# Shaping an antibody against an algal cap-binding protein

An arginine on a helix, ringed by acidic and aromatic antibody side chains, is the landmark of this site on the mRNA cap-binding protein of Coccomyxa viridis. Nearby strands present further basic residues and a hydrophobic patch. All structures and binding outcomes here are computed, not measured.

Target: MFFVMKEGILPMYEDEKNLNGGIWSFRVHRRRLQDTWNDLLLSLIGSTVYPDAAAVNGVSINPNTSVVKVWLQKCPEDPSRCEITDSIPNLLPGKAIFLRTRNGT

Starting antibody Fv: VH: EVQLQESGPSLVKPSQTLSLTCSVTGDIDDIDLVSWIRKFPGNKLEYMGYIDYKDDTKYHPSLKSRISITRDTSKNQHYLQLSSVTTEDTATYYCANEALDYWGEGTLVTVSA VL: DIVLTQSPATLSVTPGDSVSLSCRASQSVEFDLHWYQQKSHESPRLLIKYVSFLESGIPSRFSGSGSGTDFTLSINSVETEDFGMYFCQQEHGFPQTFGGGTKLEIK

Structure prediction before any mutation:
Amino acid sequence: MFFVMKEGILPMYEDEKNLNGGIWSFRVHRRRLQDTWNDLLLSLIGSTVYPDAAAVNGVSINPNTSVVKVWLQKCPEDPSRCEITDSIPNLLPGKAIFLRTRNGT
Amino acid sequence: EVQLQESGPSLVKPSQTLSLTCSVTGDIDDIDLVSWIRKFPGNKLEYMGYIDYKDDTKYHPSLKSRISITRDTSKNQHYLQLSSVTTEDTATYYCANEALDYWGEGTLVTVSA
Amino acid sequence: DIVLTQSPATLSVTPGDSVSLSCRASQSVEFDLHWYQQKSHESPRLLIKYVSFLESGIPSRFSGSGSGTDFTLSINSVETEDFGMYFCQQEHGFPQTFGGGTKLEIK
């Protein structure tokens, strides 16, 4: 697994900076995985991943499952509508799943 | 929409090599990786390994010395070989896509003298 | 390997009963836990992905909950077509692993 996170934050739901937020999870086509990851990292540097750039704690990738995650410090207002950028090929907002880090809702 | 189907012999003798074929049809451009999974008697499922579109493979550590997964892109076929089989390799063998949401029908392979 | 322990091994019920099936992981798998149904002579069928998201075409009487190490599949008002095997599966670590299954059978 590879990740780029804000200093002091781990790509784990147990991290306190992630506890009240969640994860936008994307399964991408494996042949596009490296390009998608590279584009996502550039967008993270450019603060264009998400409208509220300060809410993004980081990004991670699992190359064994072709899953890419965007970690948020707070839950979106509407988790049925993905606001992660649609400018990255194969990072498809319509197929993304939001996973709350805190149990029970 | 993707369809996968396993084929091969249903009976293999101990110490021989088990060889199976997975044929992929339908929207084959959506398949970047094929997985092999087996189900033992007693309902235990084991993920065996995969081959991806670049011919990169990853195998279950317990099978690494005996398993080979290959493919033929011109035939849209993927192949499982498991060498030096014993009766403990008796199982139903499946191929599936990366997400494990499309599965073949499965083929029972019995290893018996 | 991440071990998934399912309980009970067998659950005998009458149609109309509501049931819960347990899956426990040997280490945290976060939300990377999926549920499958397998009926006799059929392939596994994905029911629920990422703990709680129903796959397209799956009846709403199925639901899932949990996180980390403890997960539950619930069936509200079991129907006759629901009898069969249920497996949890994790994709957090390689190799992916499956639970030992729970057999749902008619009482």
């Amino acid at each position: 697994m590879f990740f780029v996170m804000k200093e002091g934050i781990l790509p784990m739901y147990e991290d306190e900076k992630n506890l009240n937020g969640g994860i936008w999870s994307f399964r991408v086509h494996r042949r596009r995985l490296q390009d998608t990851w590279n584009d996502l990292l550039l967008s993270l540097i450019g603060s264009t991943v998400y409208p509220d750039a300060a809410a993004v704690n980081g990004v991670s990738i699992n190359p064994n499952t072709s899953v890419v995650k965007v970690w948020l410090q707070k839950c979106p207002e509407d988790p049925s509508r993905c606001e992660i950028t649609d400018s990255i090929p194969n990072l498809l907002p319509g197929k993304a799943i939001f996973l709350r880090t805190r149990n029970g809702t | 929409e993707v369809q996968l189907q396993e084929s091969g012999p249903s009976l293999v003798k101990p110490s021989q090599t088990l060889s199976l074929t997975c044929s992929v049809t339908g929207d084959i451009d959506d398949i970047d990786l094929v997985s092999w999974i087996r189900k033992f008697p007693g309902n235990k499922l084991e993920y065996m390994g995969y081959i991806d579109y670049k011919d990169d493979t990853k195998y279950h550590p317990s099978l690494k010395s005996r398993i080979s997964i290959t493919r033929d892109t011109s035939k849209n076929q993927h192949y499982l070989q498991l060498s030096s089989v014993t009766t403990e390799d008796t199982a139903t063998y499946y191929c599936a896509n990366e997400a494990l949401d499309y599965w073949g029908e499965g083929t029972l392979v019995t290893v018996s003298a | 390997d991440i071990v998934l322990t399912q309980s009970p091994a067998t659950l005998s019920v009458t149609p109309g009963d509501s049931v819960s099936l347990s899956c426990r992981a040997s280490q945290s798998v976060e939300f990377d836990l999926h549920w499958y149904q397998q009926k006799s002579h059929e392939s596994p069928r994905l029911l629920i992905k990422y703990v709680s998201f129903l796959e397209s075409g799956i009846p709403s009487r199925f639901s899932g909950s949990g996180s980390g190490t403890d997960f539950t599949l619930s069936i509200n008002s079991v129907e006759t077509e629901d009898f069969g095997m249920y497996f949890c599966q994790q994709e957090h670590g390689f190799p992916q692993t499956f639970g030992g299954g729970t057999k749902l059978e008619i009482k």

Residues are numbered sequentially along each chain. Binder residues are marked VH or VL, and unmarked ones belong to the target. Each mutant is built on and compared with the reference, the best design so far.

## Around the helix and strands

Does VH I31L + VH L33W reduce the binder's hold on the target?

Result: Yes, the predicted hold is greatly reduced. In CDR-H1, VH Ile31 only grazes Arg31, while VH Leu33 rests against Arg30. Tryptophan may be too bulky there, but the mutant cannot be placed reliably and neither edit is tested alone.

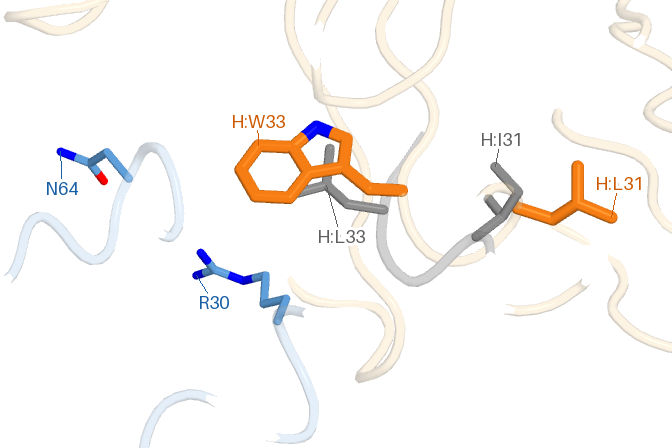
VH I31L + VH L33W near Arg30 and Asn64, with old side chains gray, new ones orange and target residues blue. Each close-up shows one of several predicted models, with close polar atoms joined by dashes; the text counts only contacts that most of the models share.

Does VL D32N + VL F53L give better affinity than the reference?

Result: No, much poorer predicted affinity. VL Asp32 in CDR-L1 forms a salt bridge with Lys69, and VL Phe53 in CDR-L2 covers Ile97 and Leu99. Neutral asparagine cannot keep that bridge, a plausible cause, though the mutant's binding mode is uncertain and either edit could contribute.

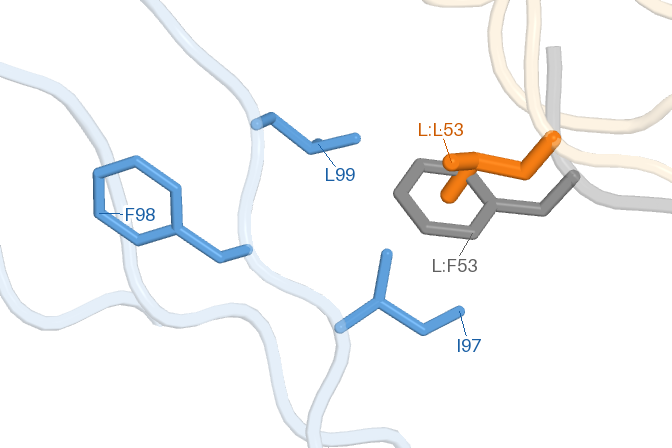
VL F53L beside Ile97, Phe98 and Leu99.

Is VH K58R + VL F94H worth synthesizing for tighter binding?

Result: No, it is predicted to bind worse. VH Lys58 in CDR-H2 hydrogen-bonds to Asn64, which VL Phe94 in CDR-L3 just brushes. With no dependable model of the mutant complex, the cause stays open.

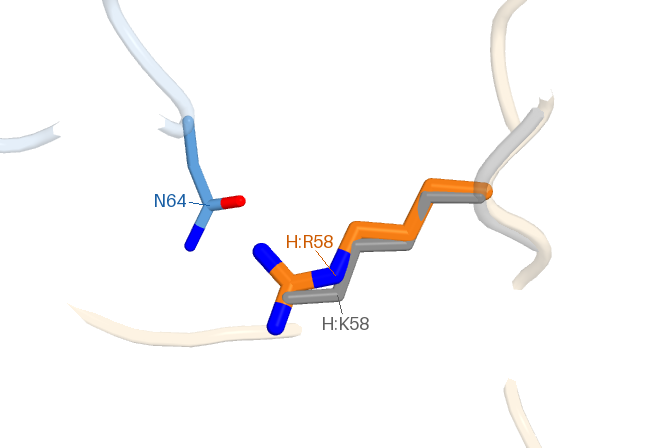
VH K58R beside Asn64.

Is the effect of VH Y50E + VL F31M on affinity positive, negative or null?

Result: Strongly negative, by prediction. VH Tyr50 in CDR-H2 hydrogen-bonds to Arg30, and VL Phe31 in CDR-L1 lies against Leu99, Arg100 and Thr101. Both rings go at once and no clear binding mode emerges, so their effects cannot be separated.

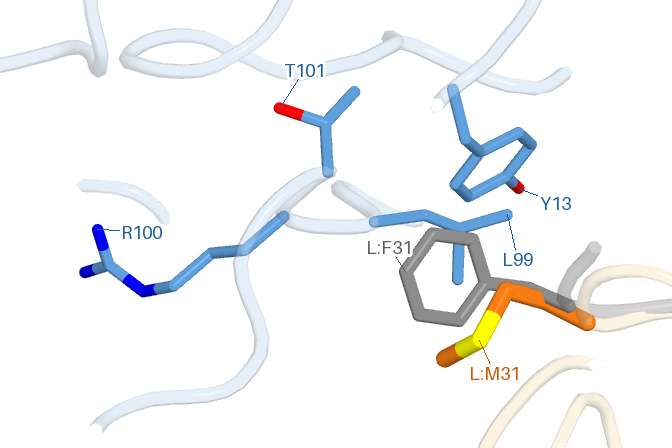
VL F31M among Tyr13, Leu99, Arg100 and Thr101.

## The strand face and its neighboring loops

In what direction, if any, does VL Y50L move binding?

Result: Upward, as modelled. In CDR-L2, leucine gives up the tyrosine's hydrogen bond to Arg27 but keeps its contact with Ile97 and Leu99. VL Phe31 and VL Ser67 now reach Tyr13, suggesting that a smaller hydrophobic side chain lets VL settle closer. This mutant becomes the reference.

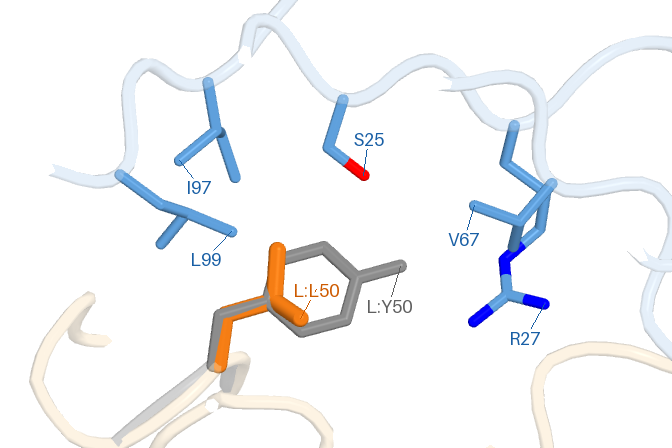
VL Y50L near Arg27, Ile97 and Leu99.

Does VH D30E + VL E91R loosen the hold?

Result: Yes, the predicted hold is far weaker. VH Asp30 in CDR-H1 scarcely meets His29, whereas VL Glu91 in CDR-L3 pairs with Arg27 and touches Thr65. Setting arginine against arginine is the likelier culprit, although the edits come together and the mutant's placement is unresolved.

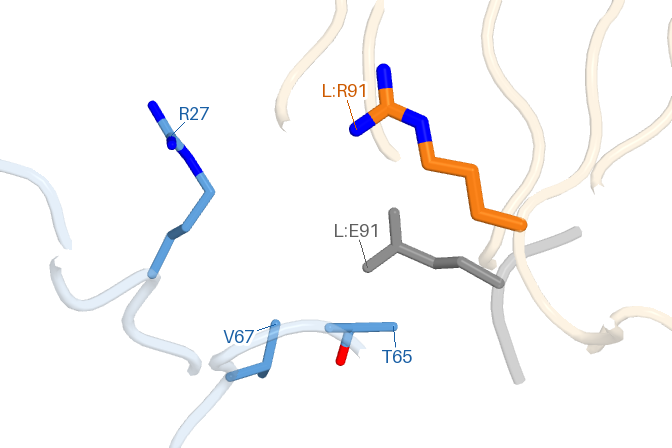
VL E91R near Arg27, Thr65 and Val67.

Does VL E30M improve on the reference's affinity?

Result: Yes, better predicted affinity. This CDR-L1 glutamate touches Tyr13 and bridges to Lys69, but sits near the like-charged Glu14. Methionine packs against Trp71 instead, while VL Glu91 gains a backbone hydrogen bond to Asn62 and VL His92 meets Met1. Relieved repulsion and hydrophobic contact apparently outweigh the lost bridge. The edit is carried forward.

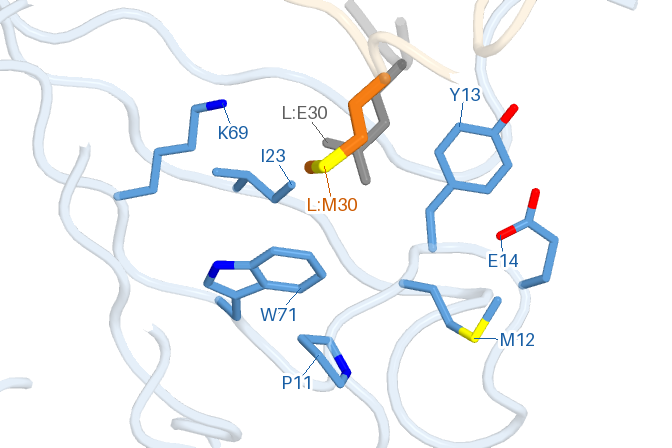
VL E30M near Tyr13, Glu14, Lys69 and Trp71.

Is VL F31Y worth making for a tighter binder?

Result: No, it is expected to bind less tightly. VL Phe31 now lies on Ile23 and Leu99. Tyrosine keeps Leu99, touches Tyr13 and hydrogen-bonds to the Arg100 backbone, but leaves Ile23. The hydroxyl may draw the ring out of a better hydrophobic seat.

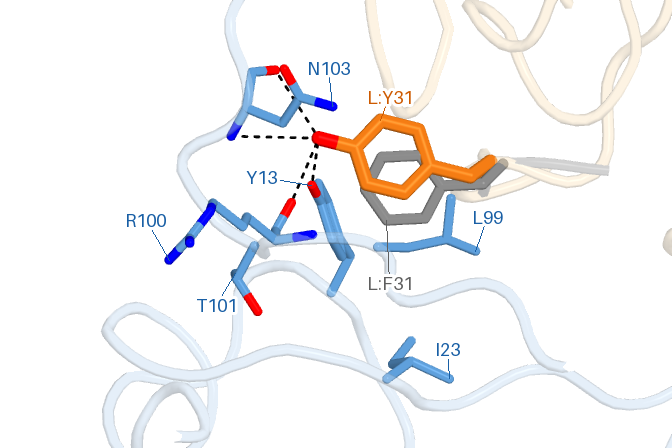
VL F31Y among Tyr13, Ile23, Leu99 and Arg100.

## Arg30, the Asn64 loop and Ile97

Is the effect of VH D52Y positive, negative or null?

Result: Strongly negative in the prediction. VH Asp52 in CDR-H2 forms a salt bridge with Arg30. Tyrosine removes the charge and adds bulk, either of which could explain why the mutant finds no convincing fit.

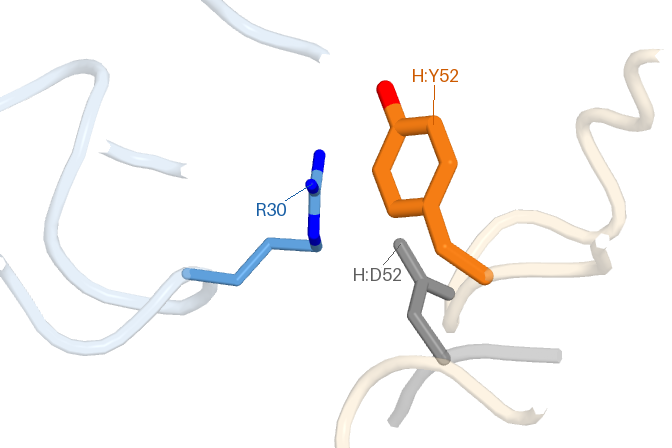
VH D52Y beside Arg30.

Which way, if any, does VL F94A move binding?

Result: Sharply downward, as computed. The CDR-L3 ring now rests on Asn64, which alanine hardly reaches. VH Tyr50 also loses its hydrogen bond to Arg30, and the contacts with Asn62 and Met1 disappear. The ring seems to brace its surroundings.

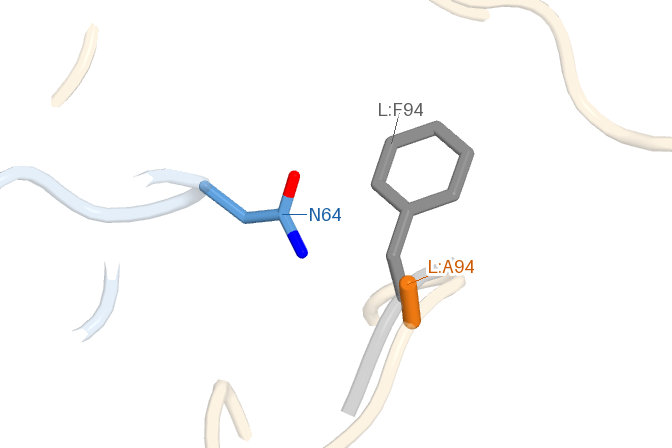
VL F94A beside Asn64.

Does VH E98D + VL F53M weaken the hold?

Result: Yes, the predicted hold drops greatly. VH Glu98 in CDR-H3 bridges to Arg30, hydrogen-bonds to Ser66 and touches Thr65, but the shorter aspartate merely skims Arg27. VL Met53 retains the contact with Ile97. Lost reach is therefore the likelier explanation, though neither edit is isolated.

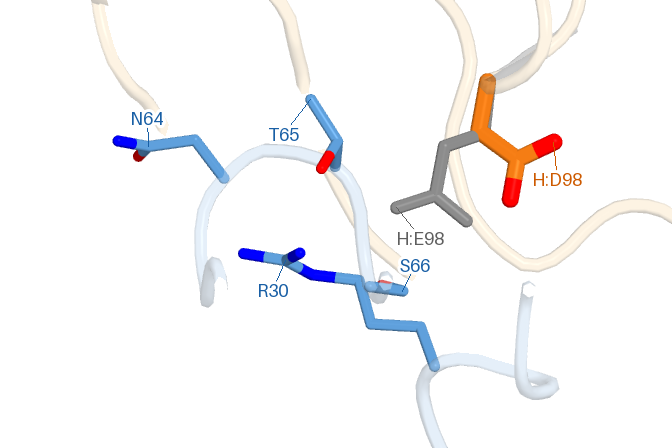
VH E98D near Arg30, Thr65 and Ser66.

Does VL F53H give better affinity than the reference?

Result: No, about equal predicted affinity. Histidine lies against Ile97 as phenylalanine does, so a more polar ring seems acceptable here. The reference stays as it is.

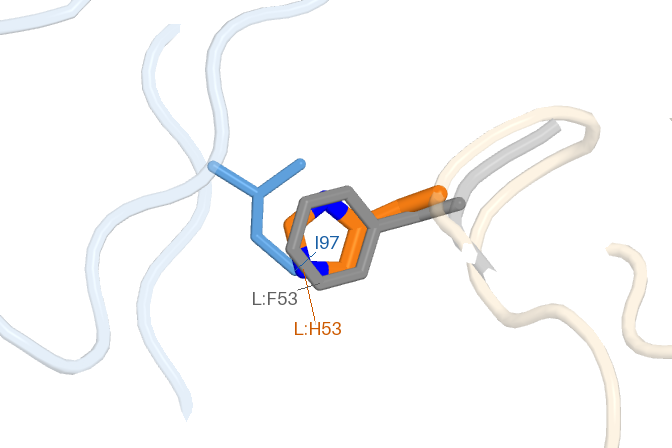
VL F53H beside Ile97.

Is VL F94Y worth synthesizing for tighter binding?

Result: Probably not; predicted binding is essentially unchanged. Tyrosine preserves the packing on Asn64 that alanine loses, suggesting that the ring matters and the hydroxyl adds little. The edit is not kept.

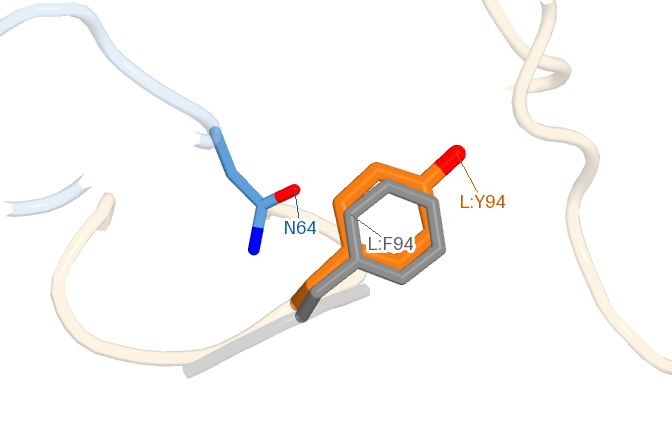
VL F94Y beside Asn64.

Is the effect of VH Y50P + VL F53H positive, negative or null?

Result: Positive, by prediction. VH Tyr50 hydrogen-bonds to Arg30 and Asn64, whereas proline makes no lasting target contact, and VH Lys58 stops packing on Asn64. VL His53 still meets Ile97. Since histidine alone changes little, the gain points to proline or the combination, but the contacts do not explain it. Both edits enter the reference.

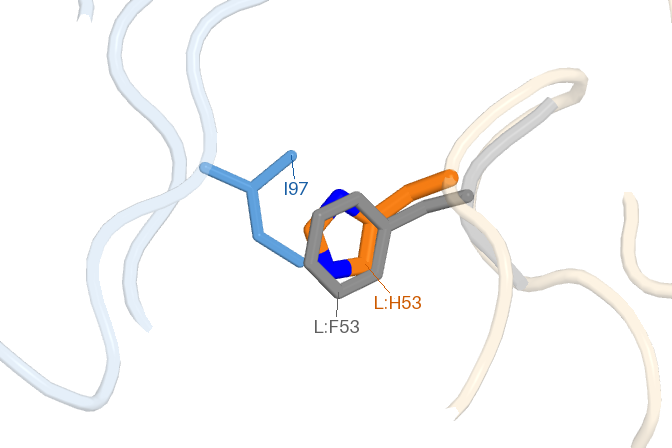
VL F53H, one of this mutant's edits, beside Ile97.

## The arginines of the helix and strand

In what direction, if any, does VH Y53R shift binding?

Result: Steeply downward, as modelled. The CDR-H2 tyrosine lies against Arg30 and Arg31, while arginine makes only glancing contact. VH Arg71 now sits near Arg31, VH Asp32 loses some of its grip on the helix, and VH Glu98 loses its hydrogen bond to Ser66. Lost ring packing and charge repulsion probably both contribute.

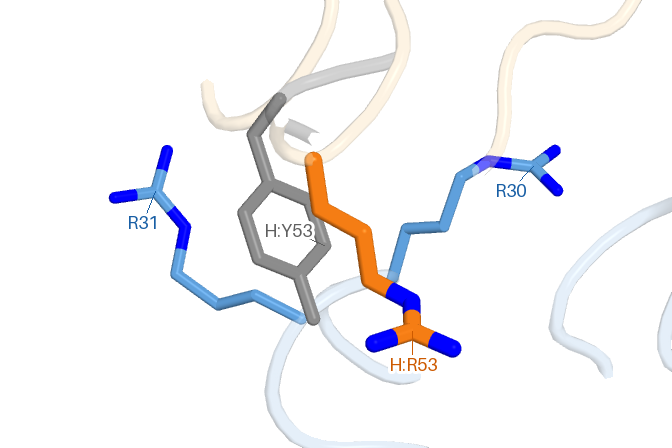
VH Y53R beside Arg30 and Arg31.

Does VL E91M reduce the hold on the target?

Result: Yes, the predicted hold is much reduced. Methionine still touches Thr65, but the salt bridge to Arg27 and backbone hydrogen bond to Asn62 vanish, as does the bond from VL Ser67 to Tyr13. Together with the earlier arginine mutant, this suggests the position needs its negative charge.

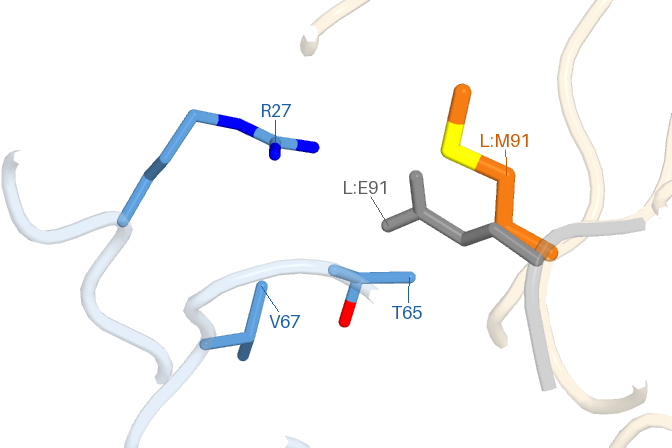
VL E91M near Arg27, Thr65 and Val67.

## The whole interface

The best design combines VH Y50P with VL E30M + VL Y50L + VL F53H. It is predicted to bind far better than the start, with a confidently modelled interface.

Final sequence: VH: EVQLQESGPSLVKPSQTLSLTCSVTGDIDDIDLVSWIRKFPGNKLEYMGPIDYKDDTKYHPSLKSRISITRDTSKNQHYLQLSSVTTEDTATYYCANEALDYWGEGTLVTVSA VL: DIVLTQSPATLSVTPGDSVSLSCRASQSVMFDLHWYQQKSHESPRLLIKLVSHLESGIPSRFSGSGSGTDFTLSINSVETEDFGMYFCQQEHGFPQTFGGGTKLEIK

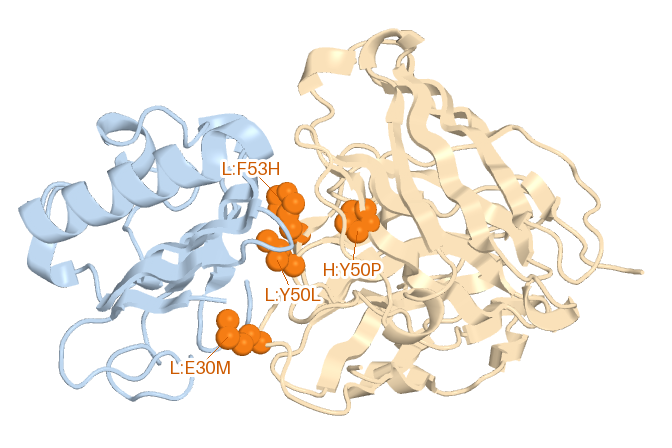
The final complex, with the target pale blue, the binder pale orange and side chains that differ from the start as orange spheres.

The predictions favor acidic side chains facing the target's basic residues: VL Glu91 at Arg27 and, with less direct evidence, VH Glu98 at Arg30, VH Asp32 at Arg31 and VL Asp32 at Lys69. VH Asp52 is also best kept, although it only packs on Arg30 in the final model.

They favor aromatic rings at VH 53, against the helix arginines, and at VL 94, against Asn64. Along the hydrophobic patch they prefer VL Met30 at Trp71, VL Phe31 at Ile23 and Leu99, and VL Leu50 at Ile97 and Leu99. VL 53 accepts phenylalanine or histidine, and VH 50 need not touch the target.

They argue against positive charge facing the arginines, an acid near Glu14, shortening VH Glu98, stripping the ring from VL 94 and adding a hydroxyl at VL 31.